# Designing a minibinder against dihydrofolate reductase

The target is dihydrofolate reductase from Pseudomonadota, the enzyme that reduces dihydrofolate to tetrahydrofolate.

Target sequence: MPEILLSAMVAVSDNQVIGKDNSLPWRLSNDLKWFKKTTMGKPVIMGRKTYQSLPGLLPGRPHIVITRDRHFTAKGAVVVNSLEDALIAGESAARQIDANEMVIIGGAEIYHLALSKLDRVYLTRVHATIEGDTFFPELDPSQWVELSCDFYNKSDKDMFDHSFVLLERKRT

The starting binder has 70 residues: MSDLTEDELIEFLSSELIAFIKSQKVKSEEIFLNYVDMFSINPDFDDEQYEKFEKEMEKRGKKYFKELLQ

The site on the target includes a loop running from Ser23 to Leu28, a helix bearing Leu32 and Lys36, the stretch from Gln52 to Arg61, and Lys157 and Met159 in another loop. Nothing here is measured: all structures and effects on binding are a model's predictions. Each variant is compared with the current lead, initially the starting binder.

## Asn34Phe + Tyr50Glu

What happens when binder Asn34, which grazes the target around Arg27, becomes aromatic, and binder Tyr50, which grazes target Lys157, becomes acidic?

Predicted affinity falls. Phe34 rests against target Leu24, Arg27 and Leu32, but Glu50 finds no lasting partner and binder Tyr35 leaves target Pro55. The ring may disturb neighboring packing.

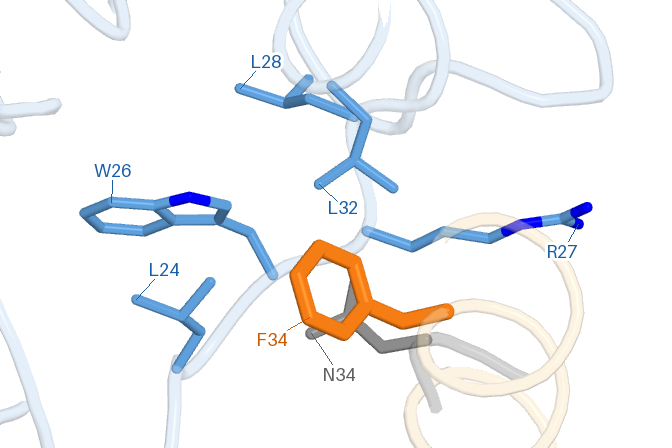
Asn34Phe near target Leu24, Arg27 and Leu32, with the old side chain gray, the new one orange and target residues blue. In every panel, a dashed line is a polar contact in that particular model; the description keeps to bonds found in a majority of the models.

## Leu33Ser + Glu54Phe

Binder Leu33 lies against target Arg27, and binder Glu54 forms a salt bridge with target Lys157. How do serine and phenylalanine compare?

The variant is far less likely to bind, by the model, which cannot place it reliably. Serine offers little nonpolar surface and phenylalanine no charge, so both contacts may suffer.

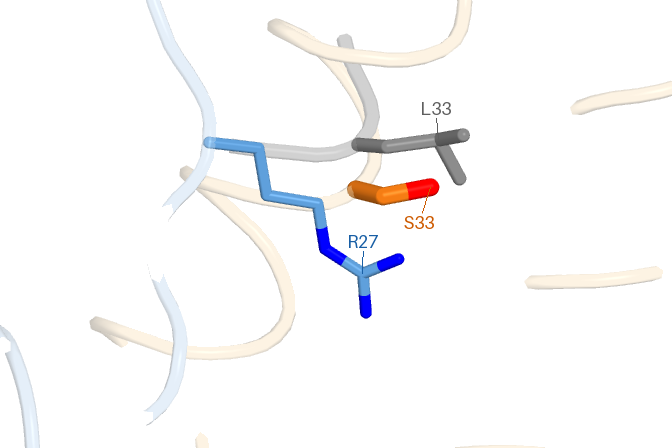
Leu33Ser beside target Arg27.

## Phe20Gln + Gln24Ser + Asp44Gln

What follows from changing binder Phe20, which covers target Ser53, Leu54 and Pro55, along with Gln24, which brushes target Gln52, and Asp44, which has no stable contact?

Predicted affinity drops, and the binding position becomes uncertain. Losing the ring over Pro55 is a plausible cause.

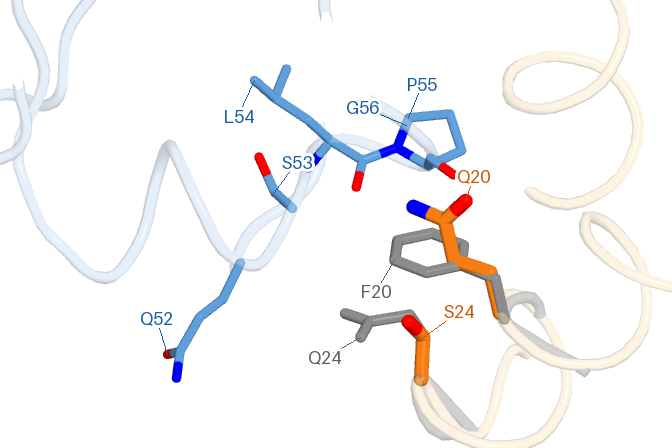
Phe20Gln and Gln24Ser, laid onto the earlier pose, near target Gln52 to Gly56.

## Asn34Tyr + Glu54Asp

How does tyrosine fare at the binder's lightly touching Asn34, with aspartate replacing the Glu54 that pairs with target Lys157?

By the model, binding is less likely. Tyr34 meets target Leu24, Arg27, Leu28 and Leu32, but Asp54 holds no contact. Aspartate, one carbon shorter, probably lacks the reach.

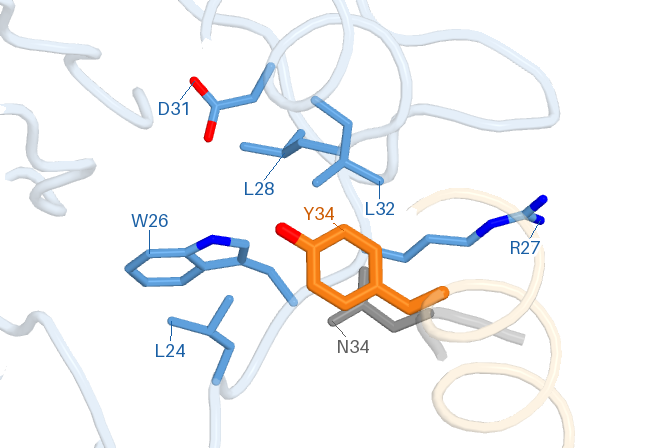
Asn34Tyr among target Leu24, Trp26, Arg27, Leu28 and Leu32.

## Met38Leu + Phe39Trp + Ile41Glu

Binder Met38 touches target Leu32 and Pro55, Phe39 touches Pro55, and Ile41 touches Leu32 and Lys36, with a backbone hydrogen bond to the latter. What does changing all three do?

It lowers predicted affinity. Leu38 and Trp39 keep Pro55, and Glu41 lies along Lys36 and pairs with target Arg61. Binder Ile31 and Asn34 gain contacts too. However, Leu32 loses both partners, the bond to Lys36 goes, and binder Asn42 leaves target Pro59. Uncovering Leu32 may outweigh the new salt bridge.

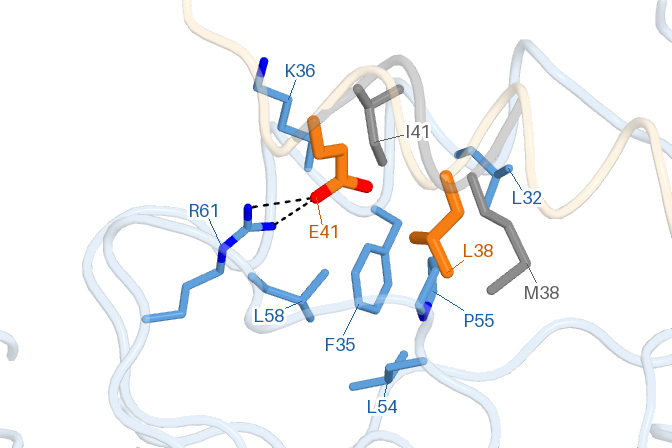
Ile41Glu and Met38Leu near target Leu32, Lys36, Pro55 and Arg61.

## Phe20Val + Phe39Trp

Binder Phe20 and Phe39 both meet target Pro55. What if the first shrinks and the second grows?

Predicted affinity falls sharply, with no dependable pose. Aromatic rings stack well on proline, and valine may be too small to substitute. Tryptophan could also contribute.

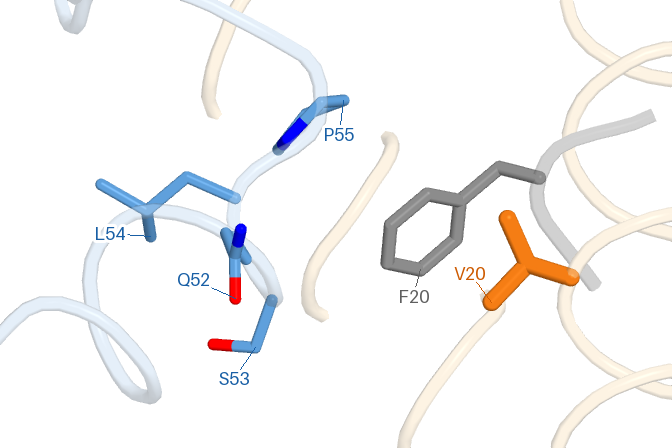
Phe20Val beside target Gln52 to Pro55.

## Asp37Thr + Asp44Arg

Binder Asp37 forms a salt bridge with target Arg27, while Asp44 has no regular partner. What comes of replacing both acids?

The model makes binding much less likely and settles on no clear placement. Threonine cannot form that bridge, and an added arginine may be repelled by this lysine- and arginine-rich site.

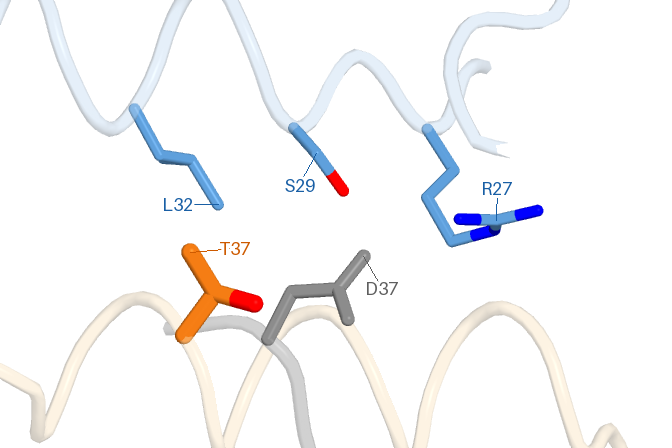
Asp37Thr near target Arg27, Ser29 and Leu32.

## Phe20Met + Ile31Leu

What is the effect of methionine for binder Phe20, over target Ser53 to Pro55, and leucine for Ile31, which skims target Ser23?

Predicted affinity drops steeply, and the pose is unreliable. Both replacements are nonpolar, so shape seems to matter, perhaps that of the flat ring at position 20.

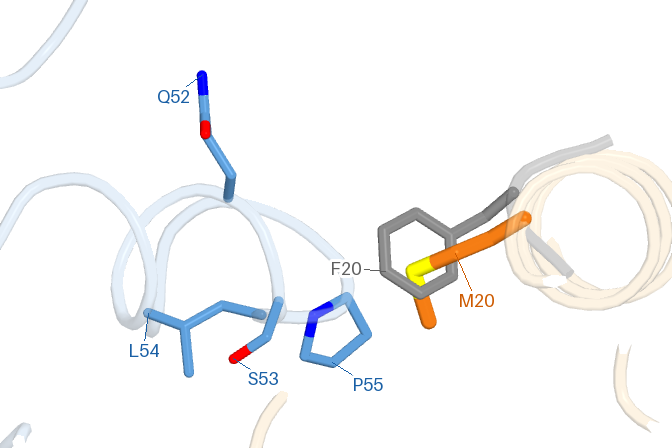
Phe20Met beside target Gln52 to Pro55.

## Asn42Glu + Tyr50Ile

Binder Asn42 hydrogen bonds to the backbone of target Leu57 and touches Pro59, while Tyr50 grazes target Lys157. How do glutamate and isoleucine fare?

Predicted affinity rises greatly, and this variant becomes the current lead. Glu42 forms a salt bridge with target Arg61, lies against Lys36 and makes a backbone hydrogen bond with it. Binder Asp37 gains target Ser29, and Ile41 gains target Lys33. Ile50 has no lasting contact, so an acid between two basic residues is the likelier explanation, though it is not tested alone.

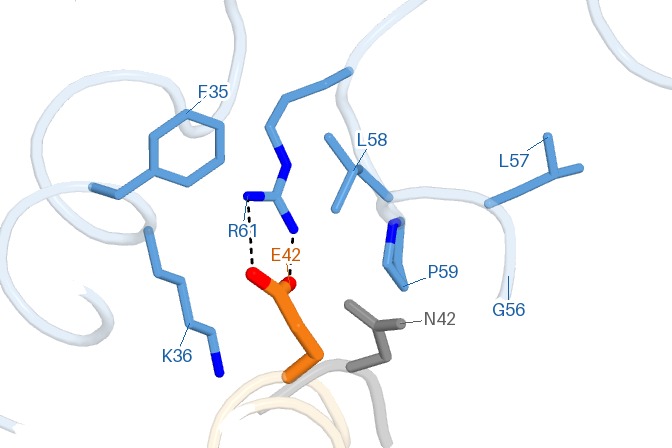
Asn42Glu near target Lys36, Leu57, Pro59 and Arg61.

## Leu33His + Glu54Met

What if histidine replaces binder Leu33 against target Arg27, and methionine replaces Glu54 opposite target Lys157?

This variant is much less likely to bind, by the model. His33 still meets Arg27, but Met54 has no partner and binder Asp37 leaves target Ser29. The missing salt bridge is the most evident suspect.

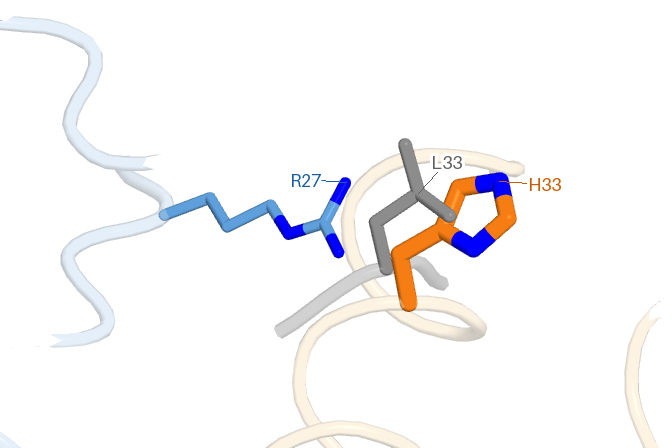
Leu33His beside target Arg27.

## Gln24Asn + Glu54Gln

Binder Gln24 brushes target Gln52, and Glu54 pairs with target Lys157. What happens when one is shortened and the other neutralized?

A large fall in predicted affinity follows. Asn24 still brushes Gln52 and Gln54 hydrogen bonds to Lys157, while binder Asp37 loses target Ser29. Since glutamine matches glutamate in size, the charge itself appears to matter.

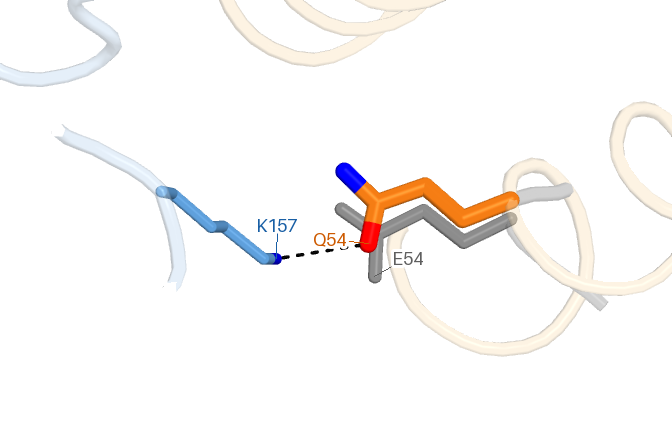
Glu54Gln beside target Lys157.

## Phe20Leu + Glu42Asp + Glu54Ser

How do smaller side chains fare at binder Phe20, on target Ser53 to Pro55, at Glu42, between target Lys36 and Arg61, and at Glu54, opposite target Lys157?

Binding becomes far less likely, by the model, and the binder shifts. Leu20 keeps only Pro55, Asp42 just grazes Lys36, and Ser54 hydrogen bonds to Lys157. Binder Asp44 also loses a salt bridge it had acquired with Lys36. New contacts elsewhere, including bonds to the backbone of target Trp26, apparently cannot offset three lost bridges and reduced packing.

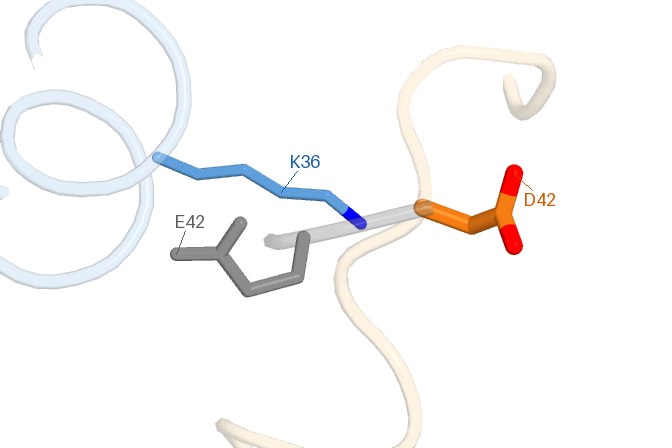
Glu42Asp near target Lys36, with the old binder laid onto the new pose.

## Glu30Leu + Ile31Thr

Binder Glu30 touches target Met159, and Ile31 now rests on target Pro25. What does making the first nonpolar and the second polar do?

Predicted affinity rises, and both mutations join the current lead. Leu30 settles against target Pro25, Trp26 and Arg27, while Thr31 only skims Ser23. Binder Asn34 trades packing on Arg27 for a hydrogen bond to the Trp26 backbone, and Asp37 leaves target Ser29. Leucine probably suits this largely nonpolar patch better than an acid.

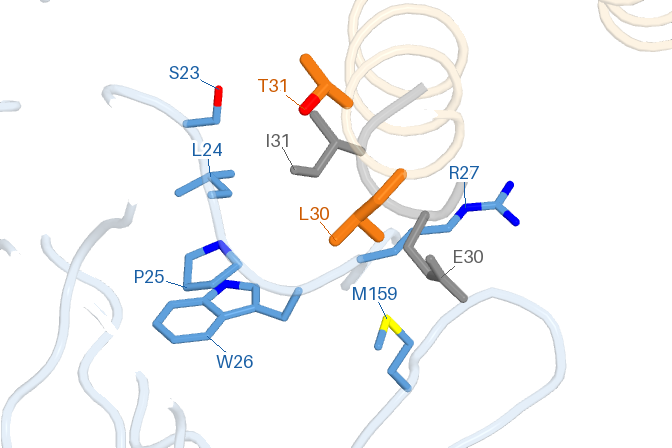
Glu30Leu and Ile31Thr near target Ser23 to Arg27 and Met159.

## Asp7Glu + Phe12Tyr + Lys22Arg

What about conservative mutations at three positions in the binder's first helix, none in regular contact with the target?

Predicted affinity is essentially unchanged, so the current lead stays. The new residues also make no lasting contact, which may explain the result, although binder Met38 loses target Pro55.

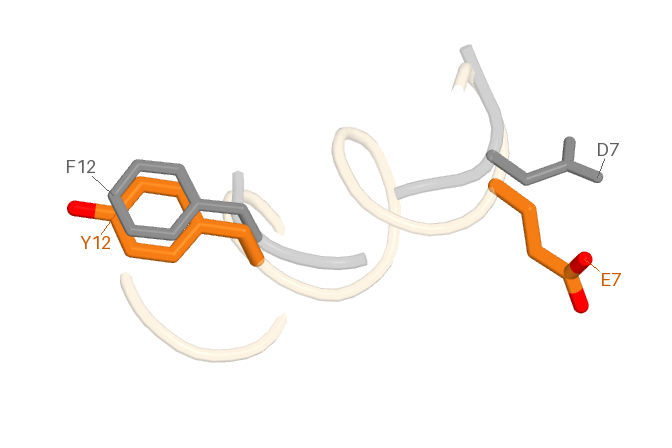
Asp7Glu and Phe12Tyr, with no target residue close enough to draw.

## Asp3Gly + Met38Phe + Pro43Lys

Binder Asp3 has no stable contact, Met38 meets target Leu32 and Pro55, and Pro43 grazes target Lys36. How does this combination compare?

It is more likely to bind, by the model, and becomes the current lead. Phe38 nestles among target Leu32, Phe35, Pro55 and Leu58. Binder Gln24 gains a hydrogen bond to the backbone of target Gln52, while Glu42 loses its backbone bond with Lys36. Gly3 and Lys43 hold no contacts, so fuller packing of the hydrophobic patch is the probable reason.

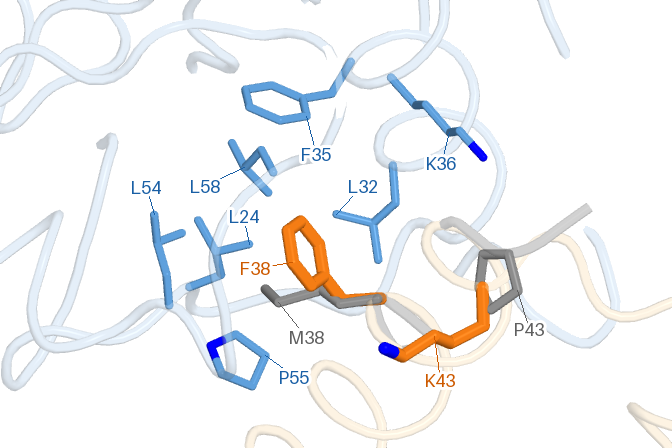
Asp3Gly's companion mutations Met38Phe and Pro43Lys near target Leu32, Phe35, Lys36, Pro55 and Leu58.

## Asn34Gln + Glu42Gln + Glu54Ser

What if binder Asn34, bonded to the backbone of target Trp26, is lengthened, while Glu42 and Glu54, paired with target Arg61 and Lys157, lose their charges?

Predicted affinity declines. Gln34 bonds to the backbones of target Leu24 and Trp26, and binder Phe38 gains target Leu54. Gln42 keeps its packing but only hydrogen bonds to Arg61, and Ser54 has no partner. The two lost salt bridges probably outweigh the additions.

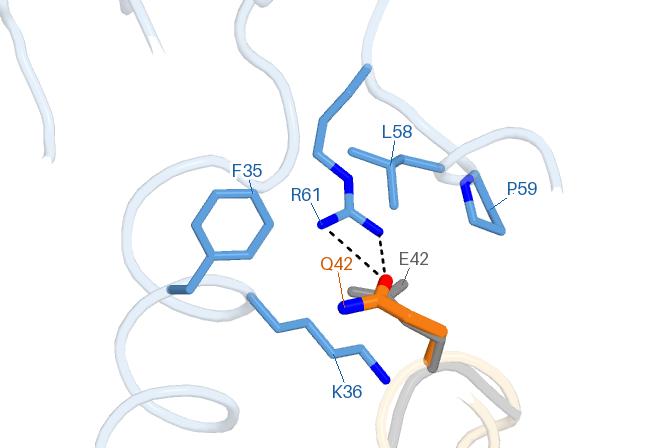
Glu42Gln near target Lys36, Leu58 and Arg61.

## The resulting design

The best design carries Asp3Gly + Glu30Leu + Ile31Thr + Met38Phe + Asn42Glu + Pro43Lys + Tyr50Ile. Its predicted affinity is far above that of the starting binder, and its interface is confidently modelled.

Final sequence: MSGLTEDELIEFLSSELIAFIKSQKVKSELTFLNYVDFFSIEKDFDDEQIEKFEKEMEKRGKKYFKELLQ

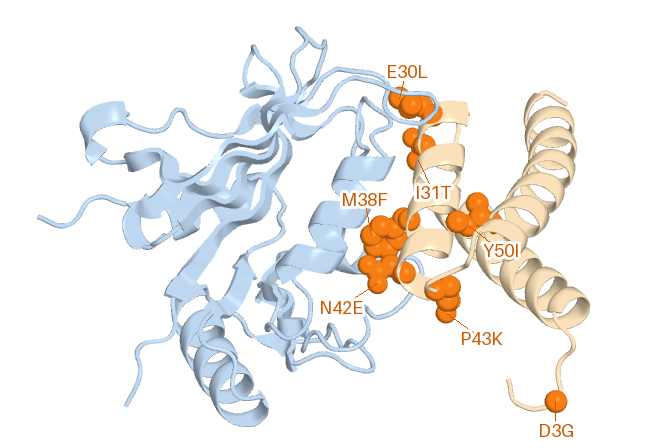
The whole final complex, with the target pale blue, the binder pale orange and side chains that differ from the start as orange spheres.

## What this target wants from a binder

Every variant combines mutations, so preferences at single positions are inferences.

The predictions favor a nonpolar center, mostly on the binder's second helix. Binder Phe20, Tyr35, Phe38 and Phe39 surround target Pro55, and Phe38 and Ile41 cover target Leu32. Binder Leu30 lies on target Pro25 to Arg27, with Leu33 also on Arg27.

Around this center, they favor acids that reach the target's basic residues: binder Asp37 to Arg27, Glu42 to Arg61, Asp44 to Lys36 and Glu54 to Lys157. Binder Asn34 and Gln24 add hydrogen bonds to the target backbone.

The predictions argue against replacing Phe20 with a nonaromatic residue, shortening or neutralizing Glu42 or Glu54, removing Asp37 and uncovering target Leu32. Larger residues at binder position 34 add contacts but appear only in variants with lower predicted affinity, so more contact alone is a poor guide.